Refining an antibody Fv against emfourin

The target is the protealysin inhibitor emfourin from Rhodococcus: MKVSLGVHGGLAAALAVGRPPLCIDTDDLDDAAAAELGRLVDAAAGSAARASADAEPRPDETNYEITIDRQDRSTVIAATDTTAGDDFIRLRDWISAHGSQ

The starting antibody Fv has a heavy chain (HC) and a light chain (LC), each numbered sequentially: VH: QVQLVQSGAEVKKPGASVKVSCKASGYDFLVYEIHWVRQAPGQRPEWMGWISTYDGVSKYSQKFQDRVNLTRDTSASTVFMELINLRFEDTAIYYCIRDIHIGPWGQGTLVTVSS VL: EIVLTQSPLSLPVTLGQPASISCRSSQDLVNSNGNSLLNWFQQRPGQSPRRLIYKASNRASGVPDRFSGSGSGTDFTLRISRVEAEDIGVYYCMQYLQSPETFGQGTRLEIK

In silico complex, binder last:
């Protein structure tokens, strides 16, 4: 499983313009880290599948995209600072702390 | 705890079909794909295909593409492997696996094809 | 597809003695981050395979320290420092660098 975090728009994202996304490949993790990432992905993707995303993003708002790649299949979950749930935030922050460019 | 529980052993005649179930528990069923692998007596494990539990899209080994069908029931957290036009060489233990790297493996389902 | 070749295919051992099993890959198994994506599995009679080693040399949780993996690239070794009766079974290497994931032929470990 590969996960990546892209950051777009907003004032904070303007400071990150031109940076590649942060990436993690579970094939490179030890079992404990892979299990933790798996739990975070389960929670964030599950919450995204049940969410109603009726809110429109604001033009000045930071947009986050988390891409989850598993054996030839890609799933994208997305949120903004106003629409992100707790599960999305936990996964985003974990990728930020452990990911590499 | 993460667990995959498969349906019981089956005895079939050549030309019949078999449908093996695999019930998942202990994790978010929609996040992980399920792989199917079989092992004939005295042989190495052989990959058959996988299914996305999220949208039901499948990928099959070229060897099995014309005879295997994978489906899922998201409300029951269950995947199904159907193998049609059974032959004697299809006698094997069939395993479901959450993520072939990490697992776990199901306990296996013996399918015996005999006349 | 990547072919894995194990040797020996049958390995009779005396209890308490060391054992070594080799796996050779038809292609380099190192990914872009320098990790060799090779697992070792143990299959006891009548059981599903159990993962012993991942990334060529990392022991999976609950695996005794008498099991060790070494090697990188194309040549890999599983070692058992002291064979115990519960170690009887078939051992497989598996690559997960490329789909389809593929297994070696297996090495049957048996008591002399």
């Amino acid at each position: 499983m590969k996960v990546s975090l892209g950051v777009h728009g907003g004032l904070a994202a303007a400071l990150a313009v031109g940076r590649p996304p942060l990436c993690i490949d579970t094939d490179d993790l030890d079992d404990a880290a892979a299990a933790e990432l798996g739990r975070l992905v389960d929670a964030a993707a599950g919450s995204a599948a049940r969410a109603s995303a009726d809110a429109e993003p604001r033009p000045d708002e930071t947009n986050y995209e988390i891409t989850i790649d598993r054996q030839d299949r890609s799933t994208v979950i997305a949120a903004t600072d106003t629409t992100a749930g707790d599960d999305f935030i936990r996964l985003r922050d974990w990728i930020s702390a452990h990911g590499s460019q | 705890q993460v667990q995959l529980v498969q349906s019981g052993a089956e005895v079939k005649k050549p030309g019949a079909s078999v449908k093996v179930s695999c019930k998942a528990s202990g994790y978010d069923f929609l996040v992980y794909e399920i792989h199917w692998v079989r092992q004939a007596p005295g042989q190495r494990p052989e990959w058959m295909g996988w299914i996305s539990t999220y949208d039901g899209v499948s990928k099959y080994s070229q060897k099995f593409q014309d005879r295997v069908n994978l489906t899922r029931d998201t409300s029951a957290s269950t995947v199904f492997m159907e193998l049609i036009n059974l032959r004697f060489e299809d006698t094997a233990i069939y395993y479901c696996i959450r993520d072939i790297h990490i697992g776990p493996w199901g306990q296996g389902t013996l399918v015996t094809v005999s006349s | 597809e990547i072919v894995l070749t194990q040797s020996p295919l049958s390995l009779p051992v005396t209890l308490g003695q060391p054992a070594s099993i080799s796996c050779r890959s038809s292609q380099d198994l190192v990914n872009s981050n320098g990790n060799s994506l090779l697992n070792w599995f143990q299959q006891r009679p009548g059981q599903s395979p159990r993962r012993l080693i991942y990334k060529a040399s990392n022991r999976a949780s609950g695996v005794p320290d008498r099991f060790s993996g070494s090697g990188s690239g194309t040549d890999f070794t599983l070692r058992i420092s002291r064979v115990e009766a519960e170690d009887i079974g078939v051992y497989y290497c598996m690559q997960y660098l490329q789909s389809p994931e593929t297994f070696g032929q297996g090495t049957r470990l048996e008591i002399k």

All structures and effects on binding described here are computed rather than measured, and reflect how a structure prediction model judges the interface.

What does the replacement LC Tyr96→His do? The design ranks about the same, so the starting Fv remains the reference, the best design so far, on which each step builds. Both side chains rest against the target's Asp27, suggesting that a smaller ring can do the same job.

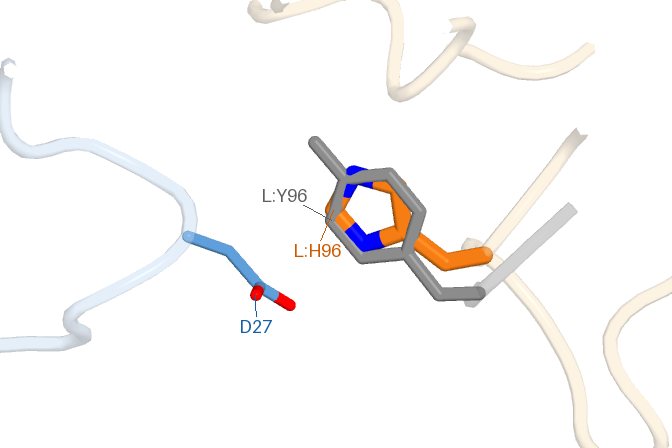
LC Tyr96→His beside target Asp27, with the old side chain in gray, the new one in orange and the target in blue. Dashes in these pictures mark polar contacts in a single prediction; a bond that most other predictions lack is treated as absent in the text.

What comes of HC Tyr27→Phe + HC Asp28→Tyr + LC Ser99→Arg? The modelled interface improves, and this becomes the reference. HC Asp28 only grazes the target, whereas Tyr28 lies against its helix at Asp42, Ala45 and Gly46. LC Ser99 has no stable partner, but Arg99 forms a salt bridge with target Asp27 and touches Gln71. HC position 27 stays peripheral. Nearby, HC Glu33 gains contact with target Gln71, and HC Val31 loses it with Asp42. The ring and the charge pair are both plausible contributors, but this step cannot separate them.

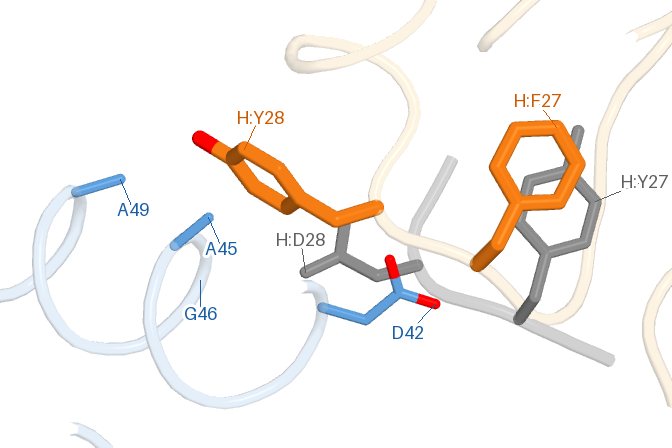
HC Asp28→Tyr + HC Tyr27→Phe with target Asp42, Ala45, Gly46 and Ala49.

How does HC Val31→Ile fare? It outperforms the reference in silico and is carried forward. The backbone hydrogen bond to target Arg70 persists, and the longer side chain now reaches target Ala45, probably covering a little more nonpolar surface.

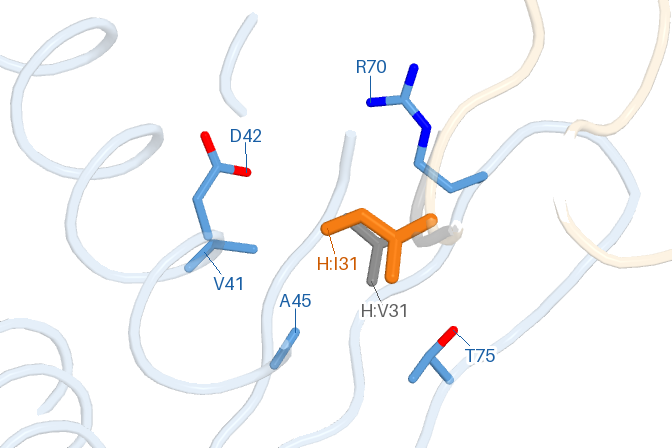
HC Val31→Ile among target Val41, Asp42, Ala45, Arg70 and Thr75.

What is the effect of HC Trp50→Ser? It is expected to hurt, so tryptophan stays. The broad indole leans on the target's loop at Gln71 and Asp72, which serine seems too short to reach. HC Glu33 also loses its hold on target Gln71, including a hydrogen bond to that residue's backbone.

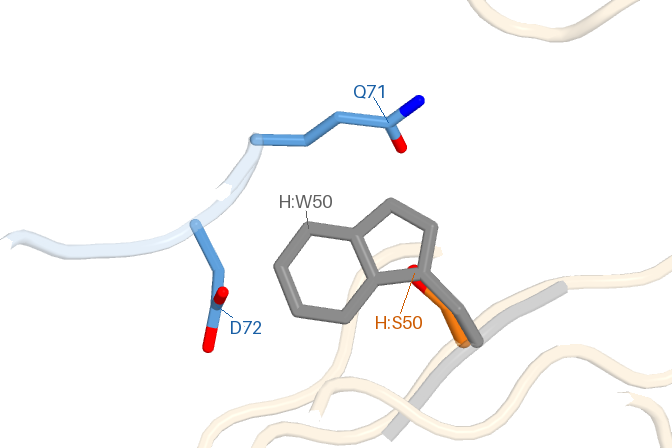
HC Trp50→Ser with target Gln71 and Asp72.

What happens with LC Tyr54→Phe? The design ranks far worse and is set aside. This framework tyrosine sits against target Asp30 and Asp31 and hydrogen-bonds to the backbone of Asp31. Phenylalanine lacks only the hydroxyl, which suggests that this bond matters, though the variant's placement is too uncertain to show new contacts.

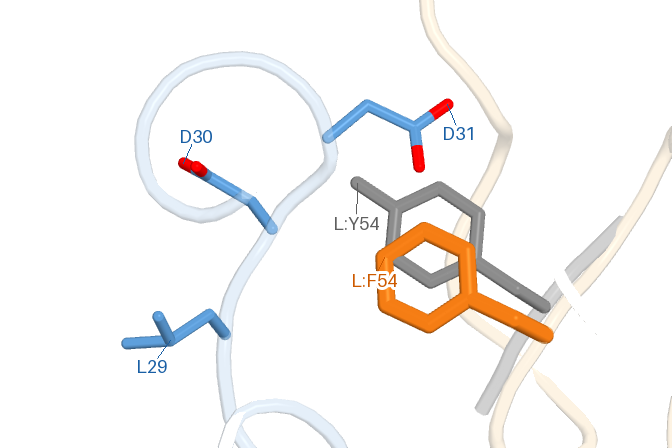
LC Tyr54→Phe, laid onto the earlier design's pose, with target Leu29, Asp30 and Asp31.

And HC Tyr54→Ser, on the other chain? This replacement is expected to help and joins the reference. Tyrosine lies against target Arg73, while serine makes no lasting contact. Instead, HC Glu33 and HC Val57 now meet that arginine, so removing the ring may let it settle closer to the rest of the heavy chain.

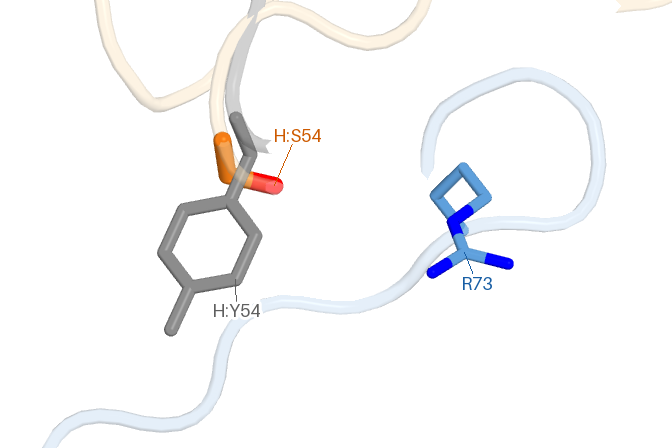
HC Tyr54→Ser with target Arg73.

Where does HC Phe27→Tyr + HC Tyr28→Asp + HC Glu33→Pro lead? The modelled interface deteriorates sharply, and the reference stands. The step removes the HC Tyr28 ring from the target's helix, along with HC Glu33, which touches target Arg70, Gln71 and Arg73 and forms a salt bridge with Arg70. No reliable pose emerges, and the loss cannot be assigned to any one replacement.

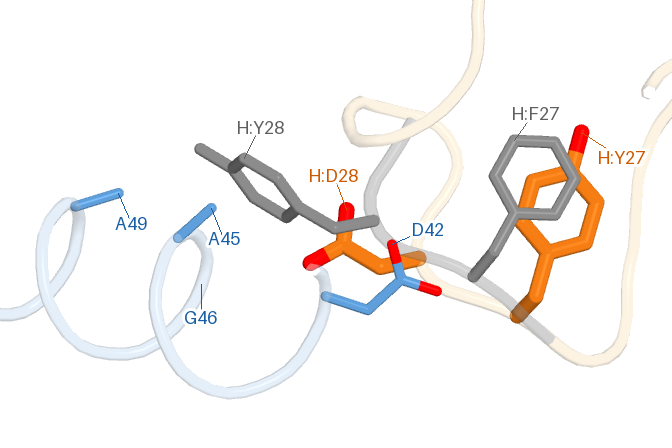
HC Tyr28→Asp + HC Phe27→Tyr, laid onto the earlier design's pose, with target Asp42, Ala45, Gly46 and Ala49.

How does HC Tyr28→Phe compare? It performs about equally in silico, and tyrosine is retained. Either ring covers target Asp42, Ala45, Gly46 and Ala49, so the hydroxyl appears dispensable here. The small alanines and glycine probably leave room for a flat ring against the helix.

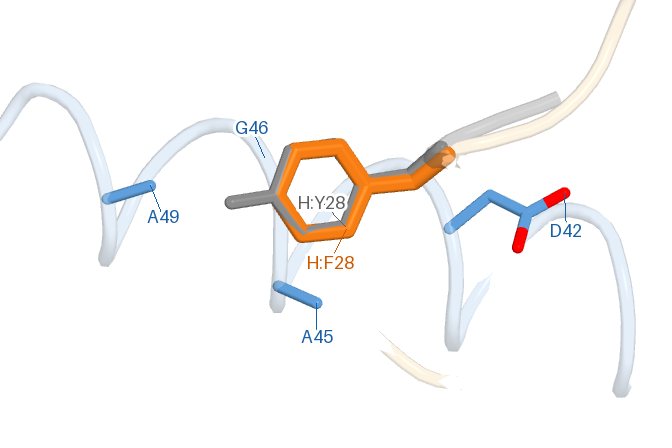
HC Tyr28→Phe with target Asp42, Ala45, Gly46 and Ala49.

What does HC Asp55→Ile bring? It underperforms in silico and is dropped. Aspartate forms a salt bridge with target Arg73. Isoleucine still touches the arginine, but nonpolar contact apparently does not make up for the lost charge pairing.

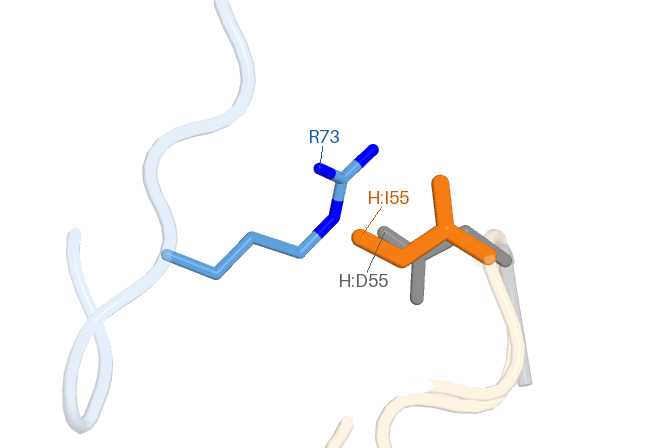
HC Asp55→Ile with target Arg73.

What about LC Tyr54→Ala? It is expected to hurt greatly and is not kept. Alanine has neither the ring that meets target Asp30 and Asp31 nor the hydroxyl that bonds to the backbone there. As with phenylalanine, the antibody cannot be placed with confidence.

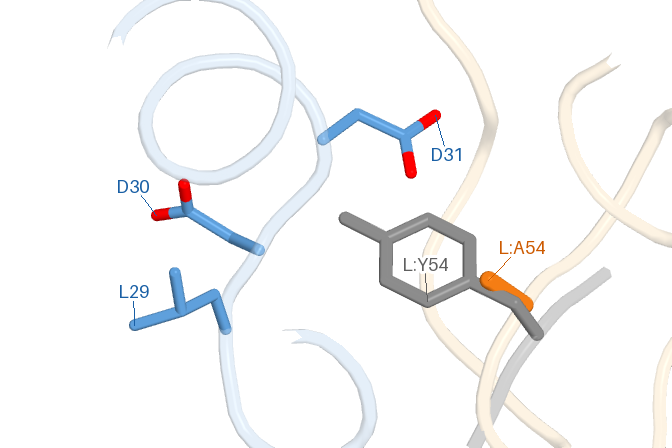
LC Tyr54→Ala with target Leu29, Asp30 and Asp31.

How does HC Ser52→Phe + LC Tyr54→Gln + LC Arg99→Asn turn out? It ranks far worse, leaving the reference unchanged. HC Phe52 makes fuller contact with target Arg73 than serine does. However, LC Gln54 bonds to the backbone of target Leu29 instead of Asp31, and LC Asn99 touches target Gln71 without the salt bridge to Asp27. HC Glu33 gains a bond to the backbone of target Gln71 but loses its Arg70 salt bridge and Arg73 contact. Losing LC Tyr54 might suffice, judging from earlier steps, but the other replacements may contribute.

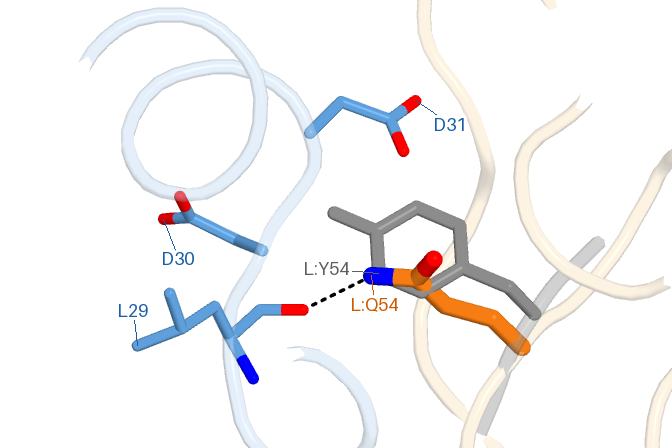
LC Tyr54→Gln with target Leu29, Asp30 and Asp31.

What follows from HC Phe27→Asn + HC Glu33→Leu + HC Ile102→Tyr? The design underperforms badly in silico and is discarded. In the reference, HC Phe27 only brushes target Asp42, and HC Ile102 in CDR-H3 skims target Thr26 and Ala34. Leucine cannot reproduce the salt bridge from HC Glu33 to target Arg70, a plausible cause, but with combined replacements and no trustworthy pose this remains a guess.

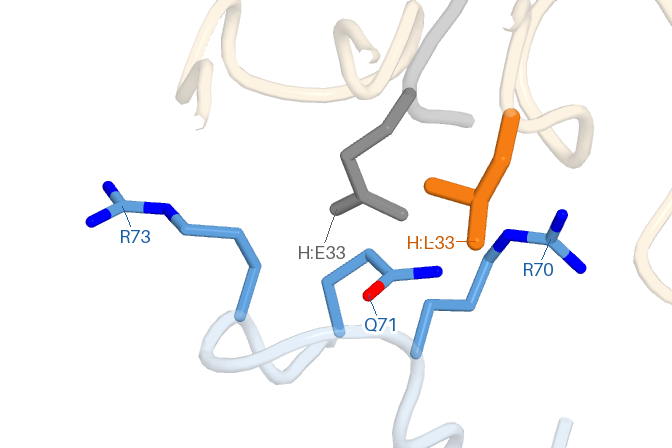
HC Glu33→Leu, laid onto the earlier design's pose, with target Arg70, Gln71 and Arg73.

What does LC Ser61→Thr do? The ranking hardly moves, so serine stays. Serine scarcely reaches target Asp31, whereas threonine hydrogen-bonds to it through both backbone and side chain. The contacts do not explain why this brings no gain.

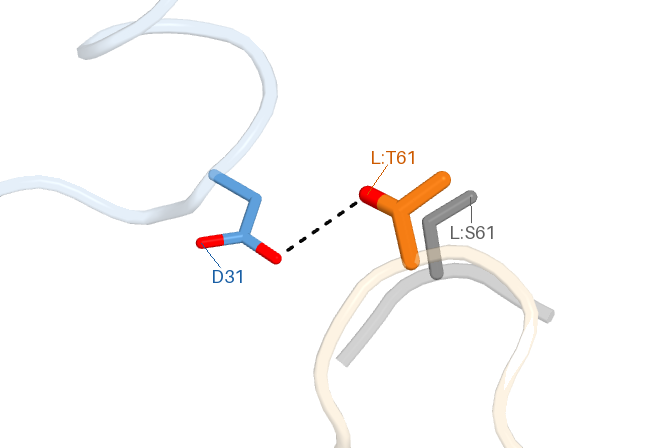
LC Ser61→Thr with target Asp31.

How does LC Tyr96→Leu fare? The modelled interface deteriorates markedly, and tyrosine is kept. Leucine retains little of the contact with target Asp27, and HC Tyr28 loses contact with target Asp42. Since histidine is tolerated in the starting design, this position seems to suit a flat ring with some polarity.

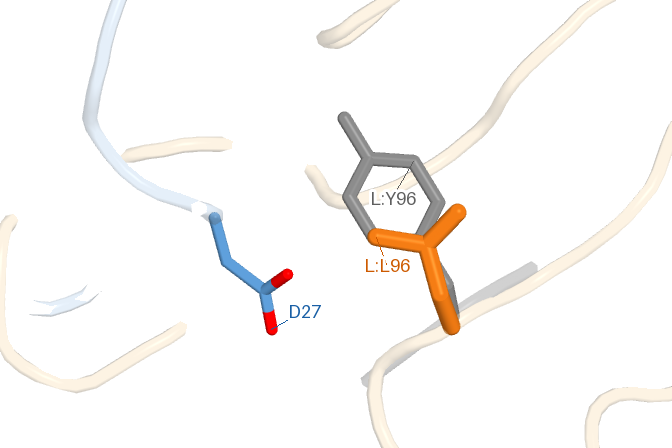
LC Tyr96→Leu with target Asp27.

What happens with HC Tyr28→Asp alone? It ranks far worse and is not adopted. Aspartate makes no steady contact with the helix that tyrosine covers, and target Asp42 may repel it. Other contacts shift: HC Lys59 gains a salt bridge to target Asp72, while HC Glu33 loses its own to Arg70. Together with the phenylalanine result, this points to the value of the ring.

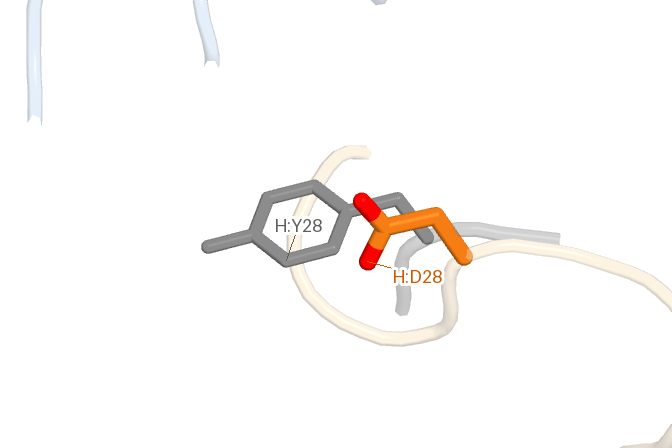
HC Tyr28→Asp, with the old binder laid onto the new pose and no target residue close enough to draw.

And HC Glu33→Pro by itself? It is expected to hurt severely, so glutamate remains. The antibody adopts a different pose, in which proline only grazes target Thr62 and Tyr64 instead of engaging Arg70, Gln71 and Arg73. Both the missing charge and proline's constraint on the backbone could be responsible.

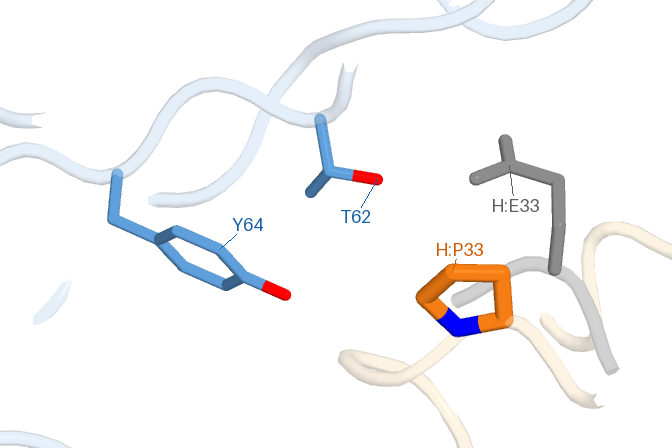
HC Glu33→Pro, with the old binder laid onto the new pose, near target Thr62 and Tyr64.

What is the effect of LC Leu37→Ile? It underperforms by a wide margin in silico and is left out. Leucine fits against target Asp27, which isoleucine hardly reaches. Elsewhere, HC Tyr28 trades packing against target Asp42 for a backbone hydrogen bond, and LC Lys55 gains a bond to the backbone of target Leu29. The side chains are the same size, so branching nearer the backbone probably disturbs the fit.

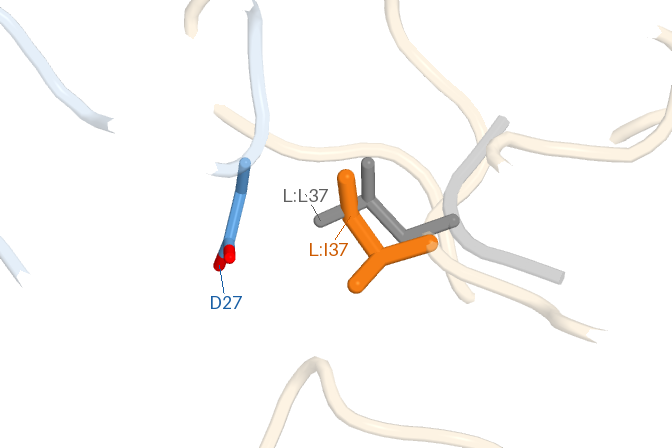
LC Leu37→Ile with target Asp27.

Which design ranks best overall? It carries HC Tyr27→Phe + HC Asp28→Tyr + HC Val31→Ile + HC Tyr54→Ser + LC Ser99→Arg, ranks far better than the start and has a confidently predicted interface.

Its sequence is: VH: QVQLVQSGAEVKKPGASVKVSCKASGFYFLIYEIHWVRQAPGQRPEWMGWISTSDGVSKYSQKFQDRVNLTRDTSASTVFMELINLRFEDTAIYYCIRDIHIGPWGQGTLVTVSS VL: EIVLTQSPLSLPVTLGQPASISCRSSQDLVNSNGNSLLNWFQQRPGQSPRRLIYKASNRASGVPDRFSGSGSGTDFTLRISRVEAEDIGVYYCMQYLQRPETFGQGTRLEIK

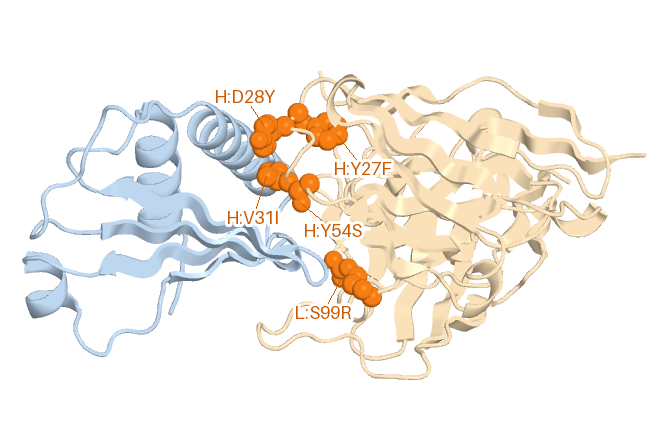
The whole final complex, with the target in pale blue, the binder in pale orange and side chains that differ from the start as orange spheres.

What does emfourin want from a binder? Along the target's helix from Asp42 to Ala49, the predictions favor an aromatic ring at HC 28 and isoleucine over valine at HC 31. Around target Arg70 to Arg73, they favor the acidic HC Glu33 and HC Asp55, the broad HC Trp50, and a small serine over tyrosine at HC 54.

On the target's acidic stretch from Asp27 to Asp31, they favor LC Tyr54 with its hydroxyl, LC Leu37, and tyrosine or histidine at LC 96. LC Arg99 complements target Asp27, though it is never tested alone. The modelled hydrogen bonds from LC Asn31, Asn33 and Asn35 to target Asp28, and the salt bridge from LC Arg51 to target Asp31, also go untested.

The predictions argue against removing the acids that face the target's arginines, placing aspartate at HC 28, or assuming that a similar side chain is safe, especially at LC 37 and LC 54.